Researcher: The surface this nanobody covers is mostly helical, with adjoining loops, and mixes aromatic and charged side chains with small alanines. It belongs to a plasmid-related protein from Paracidovorax.

The target sequence is: MSAADDHGPAGFDETLWAHRCAELAARARGRSGAVWELYVRNLSADVDEVMPTVPTAARQRAAEIARDFGYETREVLAAEAPHPGQCAHFLPFDSCPLGCGSVEEHE

The starting nanobody is: QLQLVESGGGLVQPGGSLRLSCEASGFTFSLAFMGWYRQAPGKQRELVAYIDLEGTAEYADSVKGRFTISRDNAKNTVYLQMNSLRPEDTAIYYCAKLRGPFGRSNADYWGKGTPVTVSS

Predicted complex (target, then binder):
Amino acid sequence: MSAADDHGPAGFDETLWAHRCAELAARARGRSGAVWELYVRNLSADVDEVMPTVPTAARQRAAEIARDFGYETREVLAAEAPHPGQCAHFLPFDSCPLGCGSVEEHE
Amino acid sequence: QLQLVESGGGLVQPGGSLRLSCEASGFTFSLAFMGWYRQAPGKQRELVAYIDLEGTAEYADSVKGRFTISRDNAKNTVYLQMNSLRPEDTAIYYCAKLRGPFGRSNADYWGKGTPVTVSS
Repeated sequence: MSAADDHGPAGFDETLWAHRCAELAARARGRSGAVWELYVRNLSADVDEVMPTVPTAARQRAAEIARDFGYETREVLAAEAPHPGQCAHFLPFDSCPLGCGSVEEHE
Repeated sequence: QLQLVESGGGLVQPGGSLRLSCEASGFTFSLAFMGWYRQAPGKQRELVAYIDLEGTAEYADSVKGRFTISRDNAKNTVYLQMNSLRPEDTAIYYCAKLRGPFGRSNADYWGKGTPVTVSS
């Protein structure tokens, strides 16, 4: 009889899942160099890796919660390409730490 | 039902201070990225500051050292302390819930805004 008794058939705990997403977000932020598009891809890949641990019936709700952290589905991400002026790492060519840009373009 | 209610705007002299507040409801505030944006007449809306769920803040260059974003999770409230105000800080200030860090085009929901005018 608590205010938090979400005891649906799947046994999915939304609060625990949100905390898991927060942990994944922190890891993705550290790997993304302040680049939003890389953050989204890193977070989304990590969420997709752990999603199989979520009961099938709860996965839509789990994805909705993950969107608050920047999650996007593979379908959405597959439709996106780097913008003009960005390298394959979603960084400006002249700002990519992986050496994608220089005063001379290497396209 | 997601709600963001800003307050604390007004008219202030150059060099003065204001503290904006934004009370949130309808989501798990302690796990949300929150931000302040502003829009001057005829200009694009721009990020002023955001704060992550751990309280780590980032600021636009134009406000660094003058503005401080903070949060109080017990009150579901995010604040913007604005010091050393300048006429160019005149704008409508919007509280926003973000979909993650960095505060670019990832604002998910906006408040109605609170106007700030800095004028003698």

Modeller: All structures and outcomes here are computed, so each verdict reflects a predicted interface and no measured affinity. Numbering is sequential along each chain, with no antibody scheme. Each mutant is built on the working design, the best nanobody so far, and replaces it only if predicted to bind better.

Researcher: What happens with L31N and R99Q together?

Modeller: Binder L31, in CDR1, rests against target A18 and H19. Binder R99, in CDR3, forms a salt bridge with target E72 and hydrogen-bonds to the backbone of target R67, despite their like charges. Predicted binding is greatly reduced, and no reliable pose emerges. Losing either hydrophobic contact or charge pairing could be responsible.

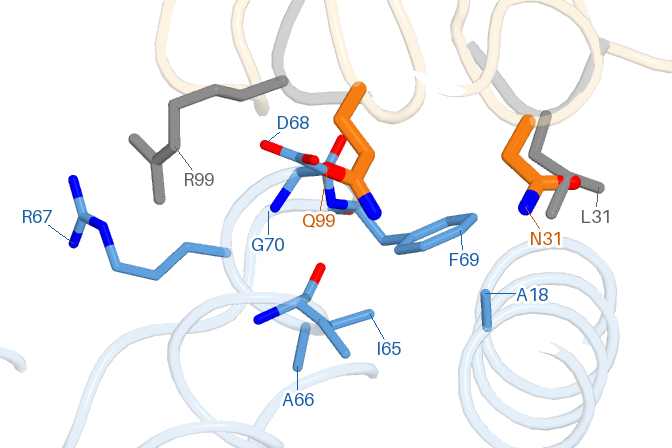
L31N and R99Q overlaid on the earlier pose, with old side chains gray, new ones orange and target residues, including A18 and R67, blue. Each close-up shows one of several predicted models, with close polar atoms joined by dashes; the discussion ignores those that don't recur across predictions.

Researcher: And R99Y alone?

Modeller: This replaces the arginine that reaches target E72 and R67. The mutant is a much poorer predicted binder. Its placement is uncertain, but a neutral tyrosine cannot keep the salt bridge, which probably matters.

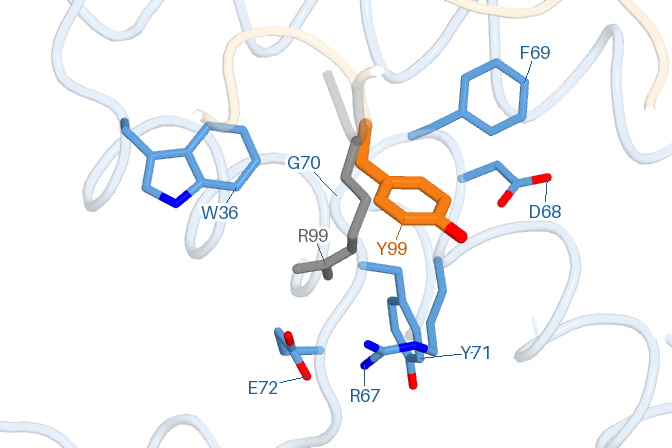
R99Y overlaid on the earlier pose, near target W36, R67 and E72.

Researcher: What about L31H with F102S?

Modeller: The leucine touches target A18 and H19, while binder F102, in CDR3, nestles among target R29, A34, W36 and Y39. The pair is predicted to be deleterious, with no dependable geometry. Serine would probably leave that aromatic patch uncovered, though histidine may share the blame.

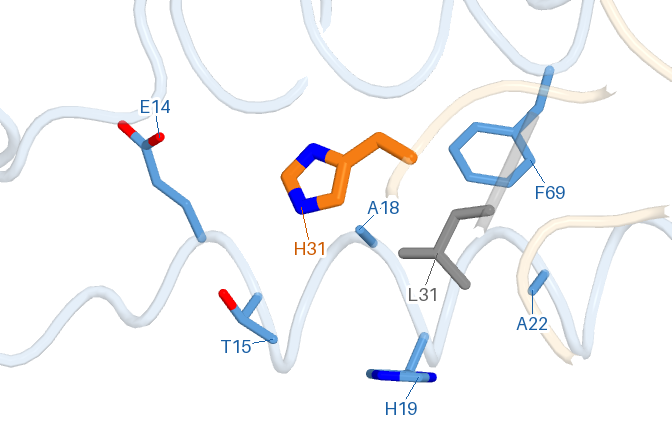
L31H beside target E14, A18 and H19.

Researcher: How do R99W and F102V fare?

Modeller: They alter both the link to target E72 and the ring lying against target W36 and Y39. Predicted binding is sharply reduced. The new contacts are unresolved, but tryptophan lacks the charge and valine the reach, so both CDR3 attachments may weaken.

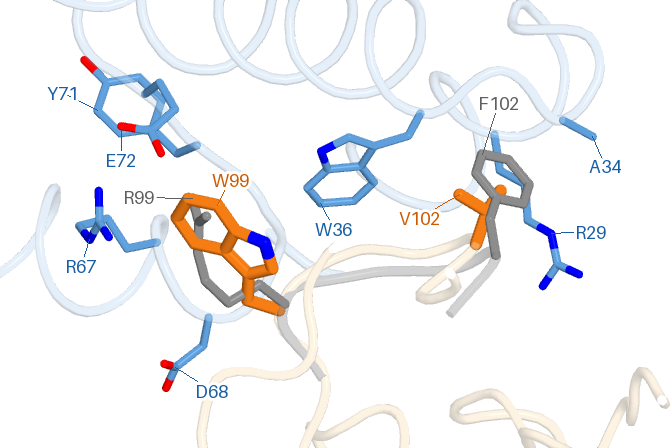
R99W and F102V overlaid on the earlier pose, near target R29, W36 and E72.

Researcher: Suppose R99Q is paired with R104H?

Modeller: Binder R99 pairs with target E72, whereas binder R104 has no lasting partner. This is a poorer predicted binder, without a settled pose. The missing salt bridge is the likelier cause, although the pair cannot establish that.

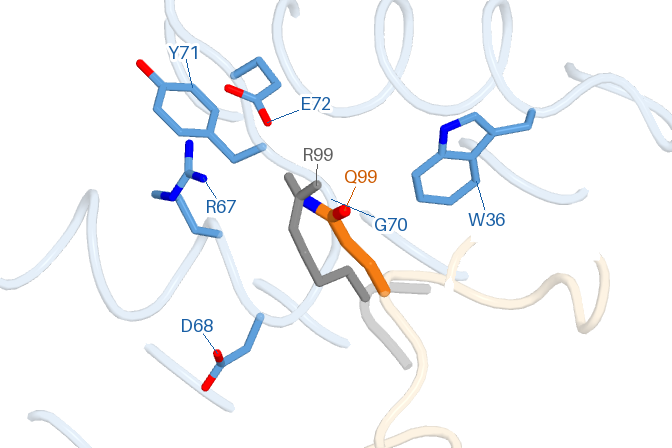
R99Q near target W36, R67 and E72.

Researcher: What does R99Q do by itself?

Modeller: Only the arginine contacting target E72 and R67 changes. Predicted binding is reduced, again with uncertain placement. Glutamine can donate hydrogen bonds, so arginine's charge or length seems important. The larger loss alongside L31N suggests that the asparagine carries its own cost.

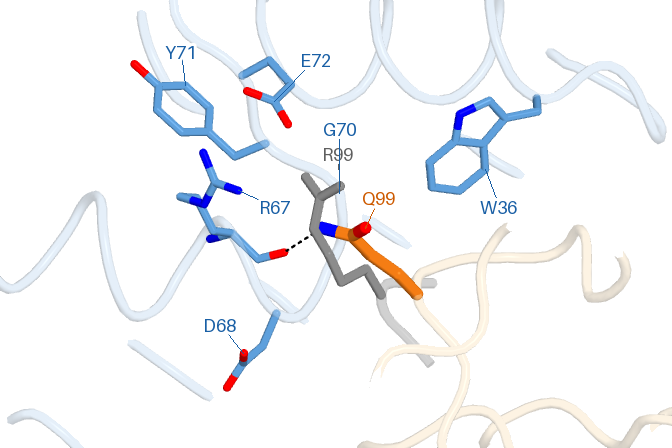
R99Q with target R67, G70 and E72.

Researcher: What of L31Y with F33I?

Modeller: In CDR1, the leucine meets target A18 and H19, and the phenylalanine leans on target F69. Together the substitutions are predicted to be deleterious. No trustworthy pose shows why; losing contact between aromatic rings is one possibility.

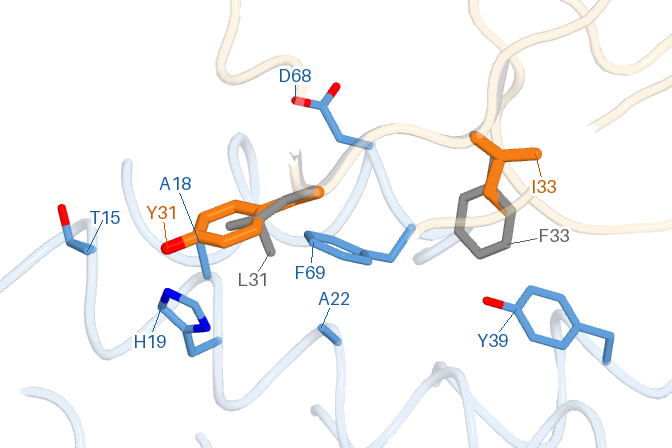
L31Y and F33I overlaid on the earlier pose, near target A18, H19 and F69.

Researcher: And G100Y?

Modeller: Binder G100 only grazes target Y39, D68 and F69. The mutant is a poorer predicted binder, and its contacts are unclear. Tyrosine may crowd the interface, or CDR3 may need a backbone shape that glycine adopts easily.

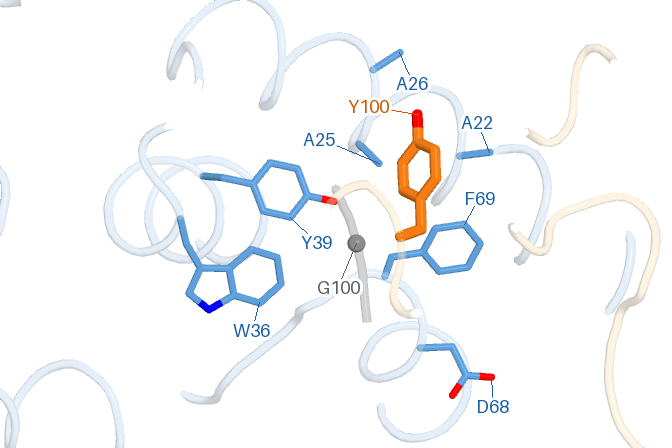
G100Y among target Y39, D68 and F69.

Researcher: What does K97R do?

Modeller: Binder K97 forms a salt bridge with target D68. The substitution is predicted to be strongly deleterious, leaving no convincing pose. Since the charge is retained, arginine's longer, broader side chain perhaps fits badly at the base of CDR3.

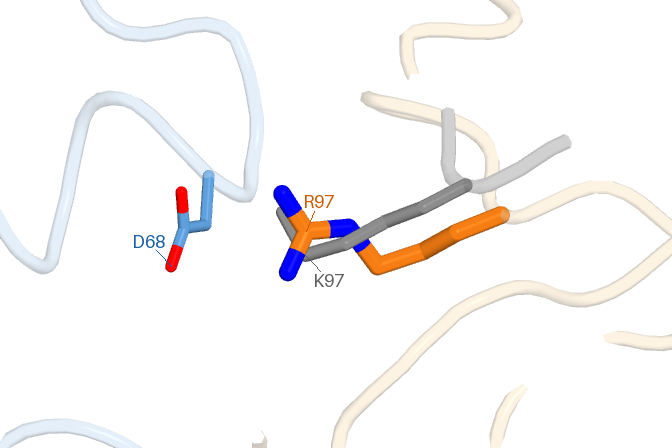
K97R beside target D68.

Researcher: How about F102W?

Modeller: The phenylalanine sits against target R29, A34, W36 and Y39. With tryptophan, predicted binding is reduced and the arrangement is uncertain. Being aromatic is apparently insufficient, and the larger ring may not fit the space.

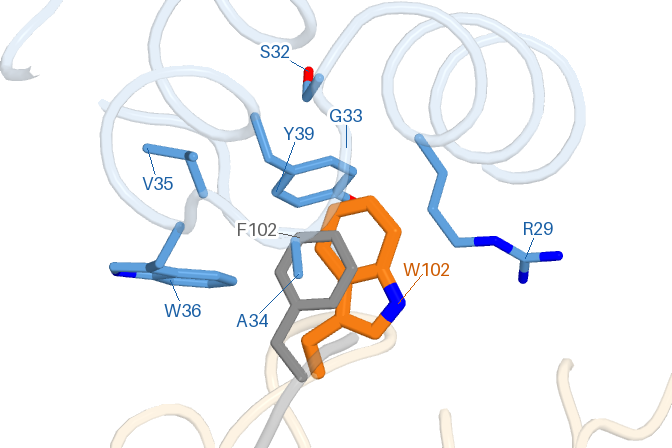
F102W among target R29, A34, W36 and Y39.

Researcher: What happens with L31Y and S105D?

Modeller: The leucine contacts target A18 and H19; the CDR3 serine has no consistent contact. Predicted binding is improved, and both substitutions enter the working design. Binder Y31 lies against target A18 and I65, while binder D105 still lacks a steady partner. Binder R99 also gains a hydrogen bond to the backbone of target G70. Tyrosine may span the helical surface better than leucine, but this pair cannot apportion the credit.

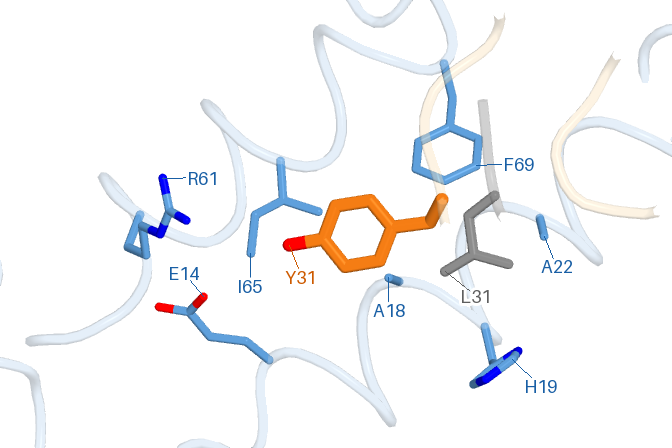
L31Y near target E14, A18 and I65.

Researcher: From there, what about K97F with G100M?

Modeller: Both old residues engage target D68, the lysine through its salt bridge and the glycine now through a hydrogen bond between backbones. The result is a far poorer predicted binder that cannot be placed reliably. Lost charge pairing and added bulk in the loop are both plausible causes.

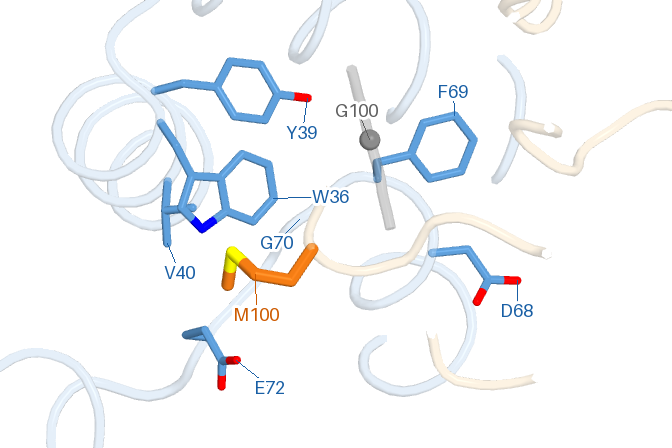
G100M overlaid on the earlier pose, near target Y39, D68 and F69.

Researcher: And F33I on its own?

Modeller: This swaps out the ring resting on target F69. It is predicted to be deleterious. The pose is unresolved, but branched isoleucine probably matches that ring less well. This could also explain the earlier loss when F33I accompanies L31Y.

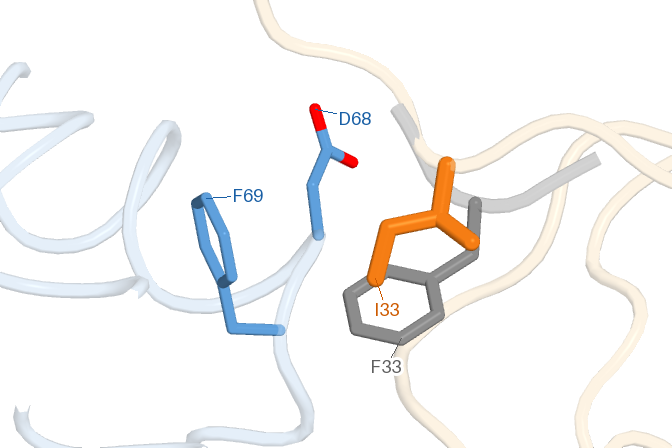
F33I beside target D68 and F69.

Researcher: How do E54L and L98Q fare?

Modeller: Binder E54, in CDR2, has no stable contact, and binder L98, in CDR3, just brushes target D68. This mutant is a better predicted binder and becomes the working design. Binder L54 now meets target H19, while binder Q98 still only skims target D68.

Elsewhere, binder E58 settles against target R29, binder D108 no longer sits near the like charge of target D68, and binder R99 loses its hydrogen bond to target G70. Added hydrophobic contact and less repulsion may help, though neither substitution is isolated.

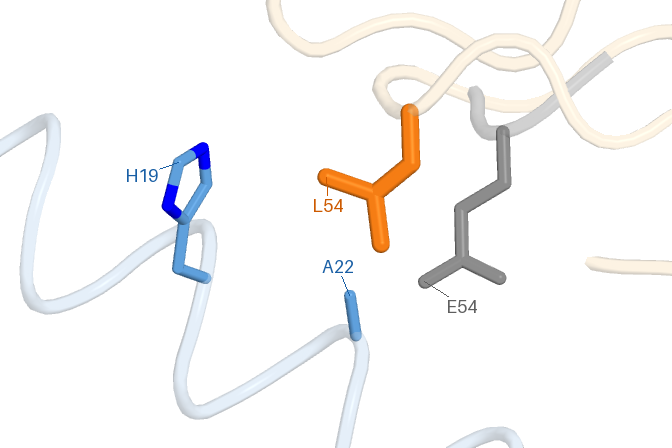
E54L beside target H19 and A22.

Researcher: What about N106S?

Modeller: The asparagine lies against target W36. The substitution is predicted to be beneficial and is carried forward. Serine keeps that contact, binder L53 picks up contact with target A22, and the backbones of binder R99 and target G70 form a hydrogen bond. The one between binder G100 and target D68 disappears. A smaller side chain may let CDR3 seat itself differently.

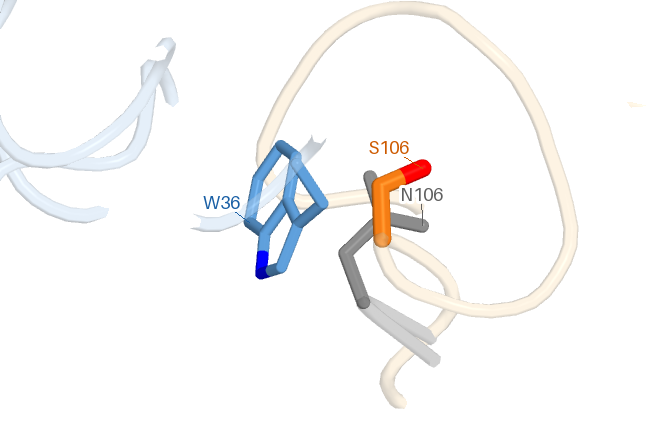
N106S beside target W36.

Researcher: And R99L combined with F102W?

Modeller: The arginine now touches target W36 and G70, hydrogen-bonds to the target backbone at R67, G70 and Y71, and pairs with target E72. The phenylalanine contacts target R29, S32, A34, W36 and Y39. Predicted binding is greatly reduced, with no clear pose. Leucine cannot supply polar side-chain contacts, and tryptophan is unfavorable alone in the starting design, so both probably contribute.

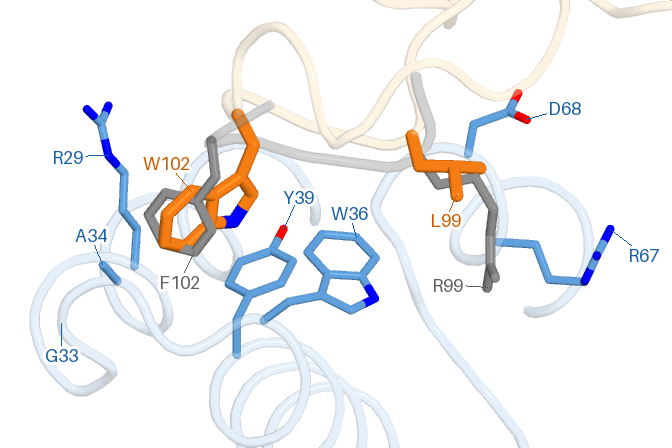
R99L and F102W near target R29, W36, Y39 and R67.

Researcher: What does Y31L do?

Modeller: In the working design, the tyrosine hydrogen-bonds to target E14 and lies against target E14, A18 and I65. The mutant is a much poorer predicted binder. Leucine retains only target A18; binder L54 loses target A22, while binder Y50 gains a hydrogen bond to target R29. This single change shows that the tyrosine matters here, probably through its reach and its hydroxyl.

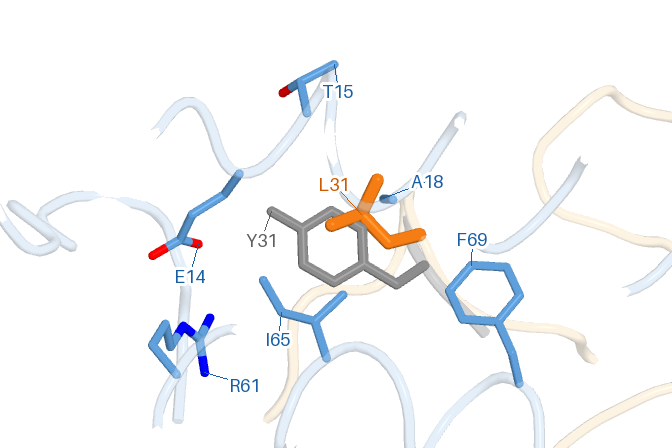
Y31L near target E14, A18 and I65.

Researcher: What happens with K97V and D105E?

Modeller: The lysine pairs with target D68, and the aspartate by now rests on target W36. Predicted binding is severely reduced, without a dependable pose. Losing the salt bridge is a likely cause, though the longer glutamate may also fit poorly.

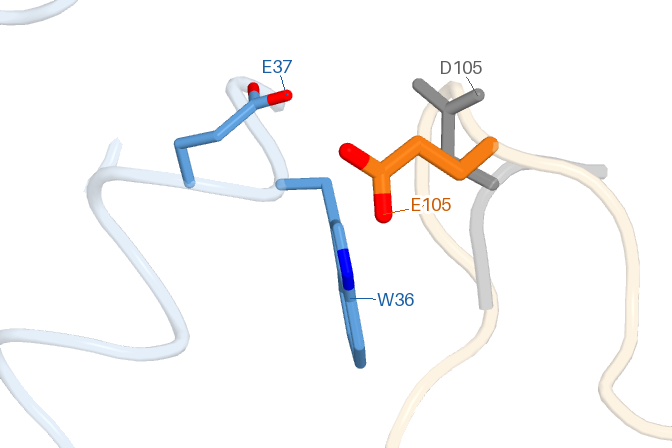
D105E overlaid on the earlier pose, near target W36 and E37.

Researcher: How about T28S with Y31D?

Modeller: In CDR1, binder T28 makes glancing contact with target R61, and the tyrosine covers target E14, A18 and I65. The pair is predicted to be highly deleterious, and its geometry is uncertain. Aspartate lacks the ring and may repel target E14, although an effect of the serine cannot be excluded.

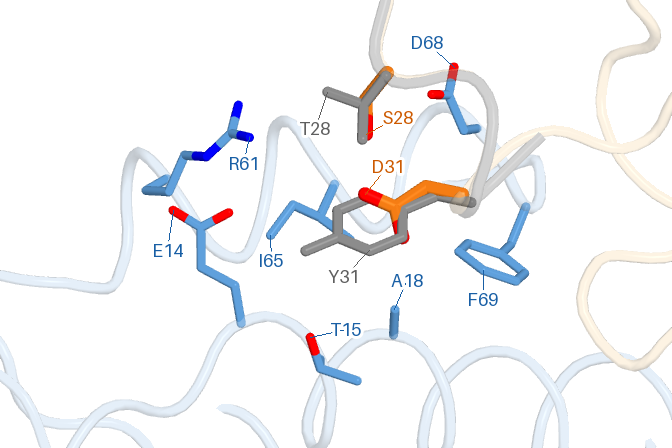
T28S and Y31D overlaid on the earlier pose, near target E14, R61 and I65.

Researcher: Which design is best overall?

Modeller: The one carrying L31Y, E54L, L98Q, S105D and N106S. It is a far better predicted binder than the start, with moderate confidence in its modelled interface.

Its sequence is: QLQLVESGGGLVQPGGSLRLSCEASGFTFSYAFMGWYRQAPGKQRELVAYIDLLGTAEYADSVKGRFTISRDNAKNTVYLQMNSLRPEDTAIYYCAKQRGPFGRDSADYWGKGTPVTVSS

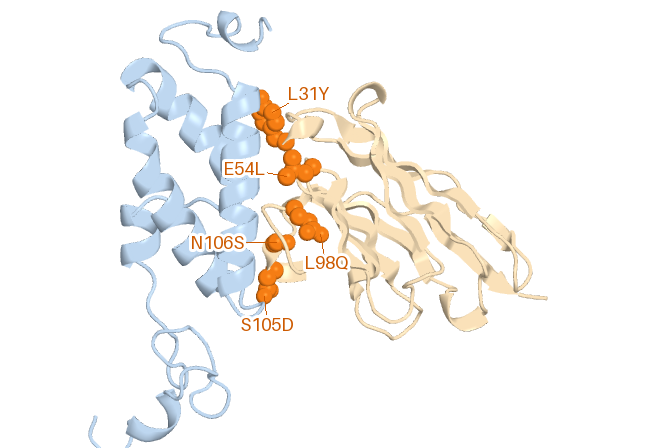
The whole final complex, with the target pale blue, the binder pale orange and side chains that differ from the start as orange spheres.

Researcher: What does this target want from a binder?

Modeller: Along the helices, the predictions favor tyrosine at binder position 31, reaching target E14, A18 and I65, and phenylalanine at 33 against target F69. Binder L53 and L54 add hydrophobic cover around target A22, and binder E58 pairs with target R29.

In CDR3, they favor lysine at 97 for target D68, arginine at 99 for target E72 and the nearby backbone, and glycine at 100. Binder P101 and F102 cover target R29 and Y39, while binder F102, D105 and the small S106 meet target W36. The predictions argue against neutralizing binder positions 97 or 99, adding bulk at 100, or removing the rings at 31, 33 and 102. Even the conservative K97R and F102W reduce predicted binding, so shape appears to matter alongside charge and aromatic character.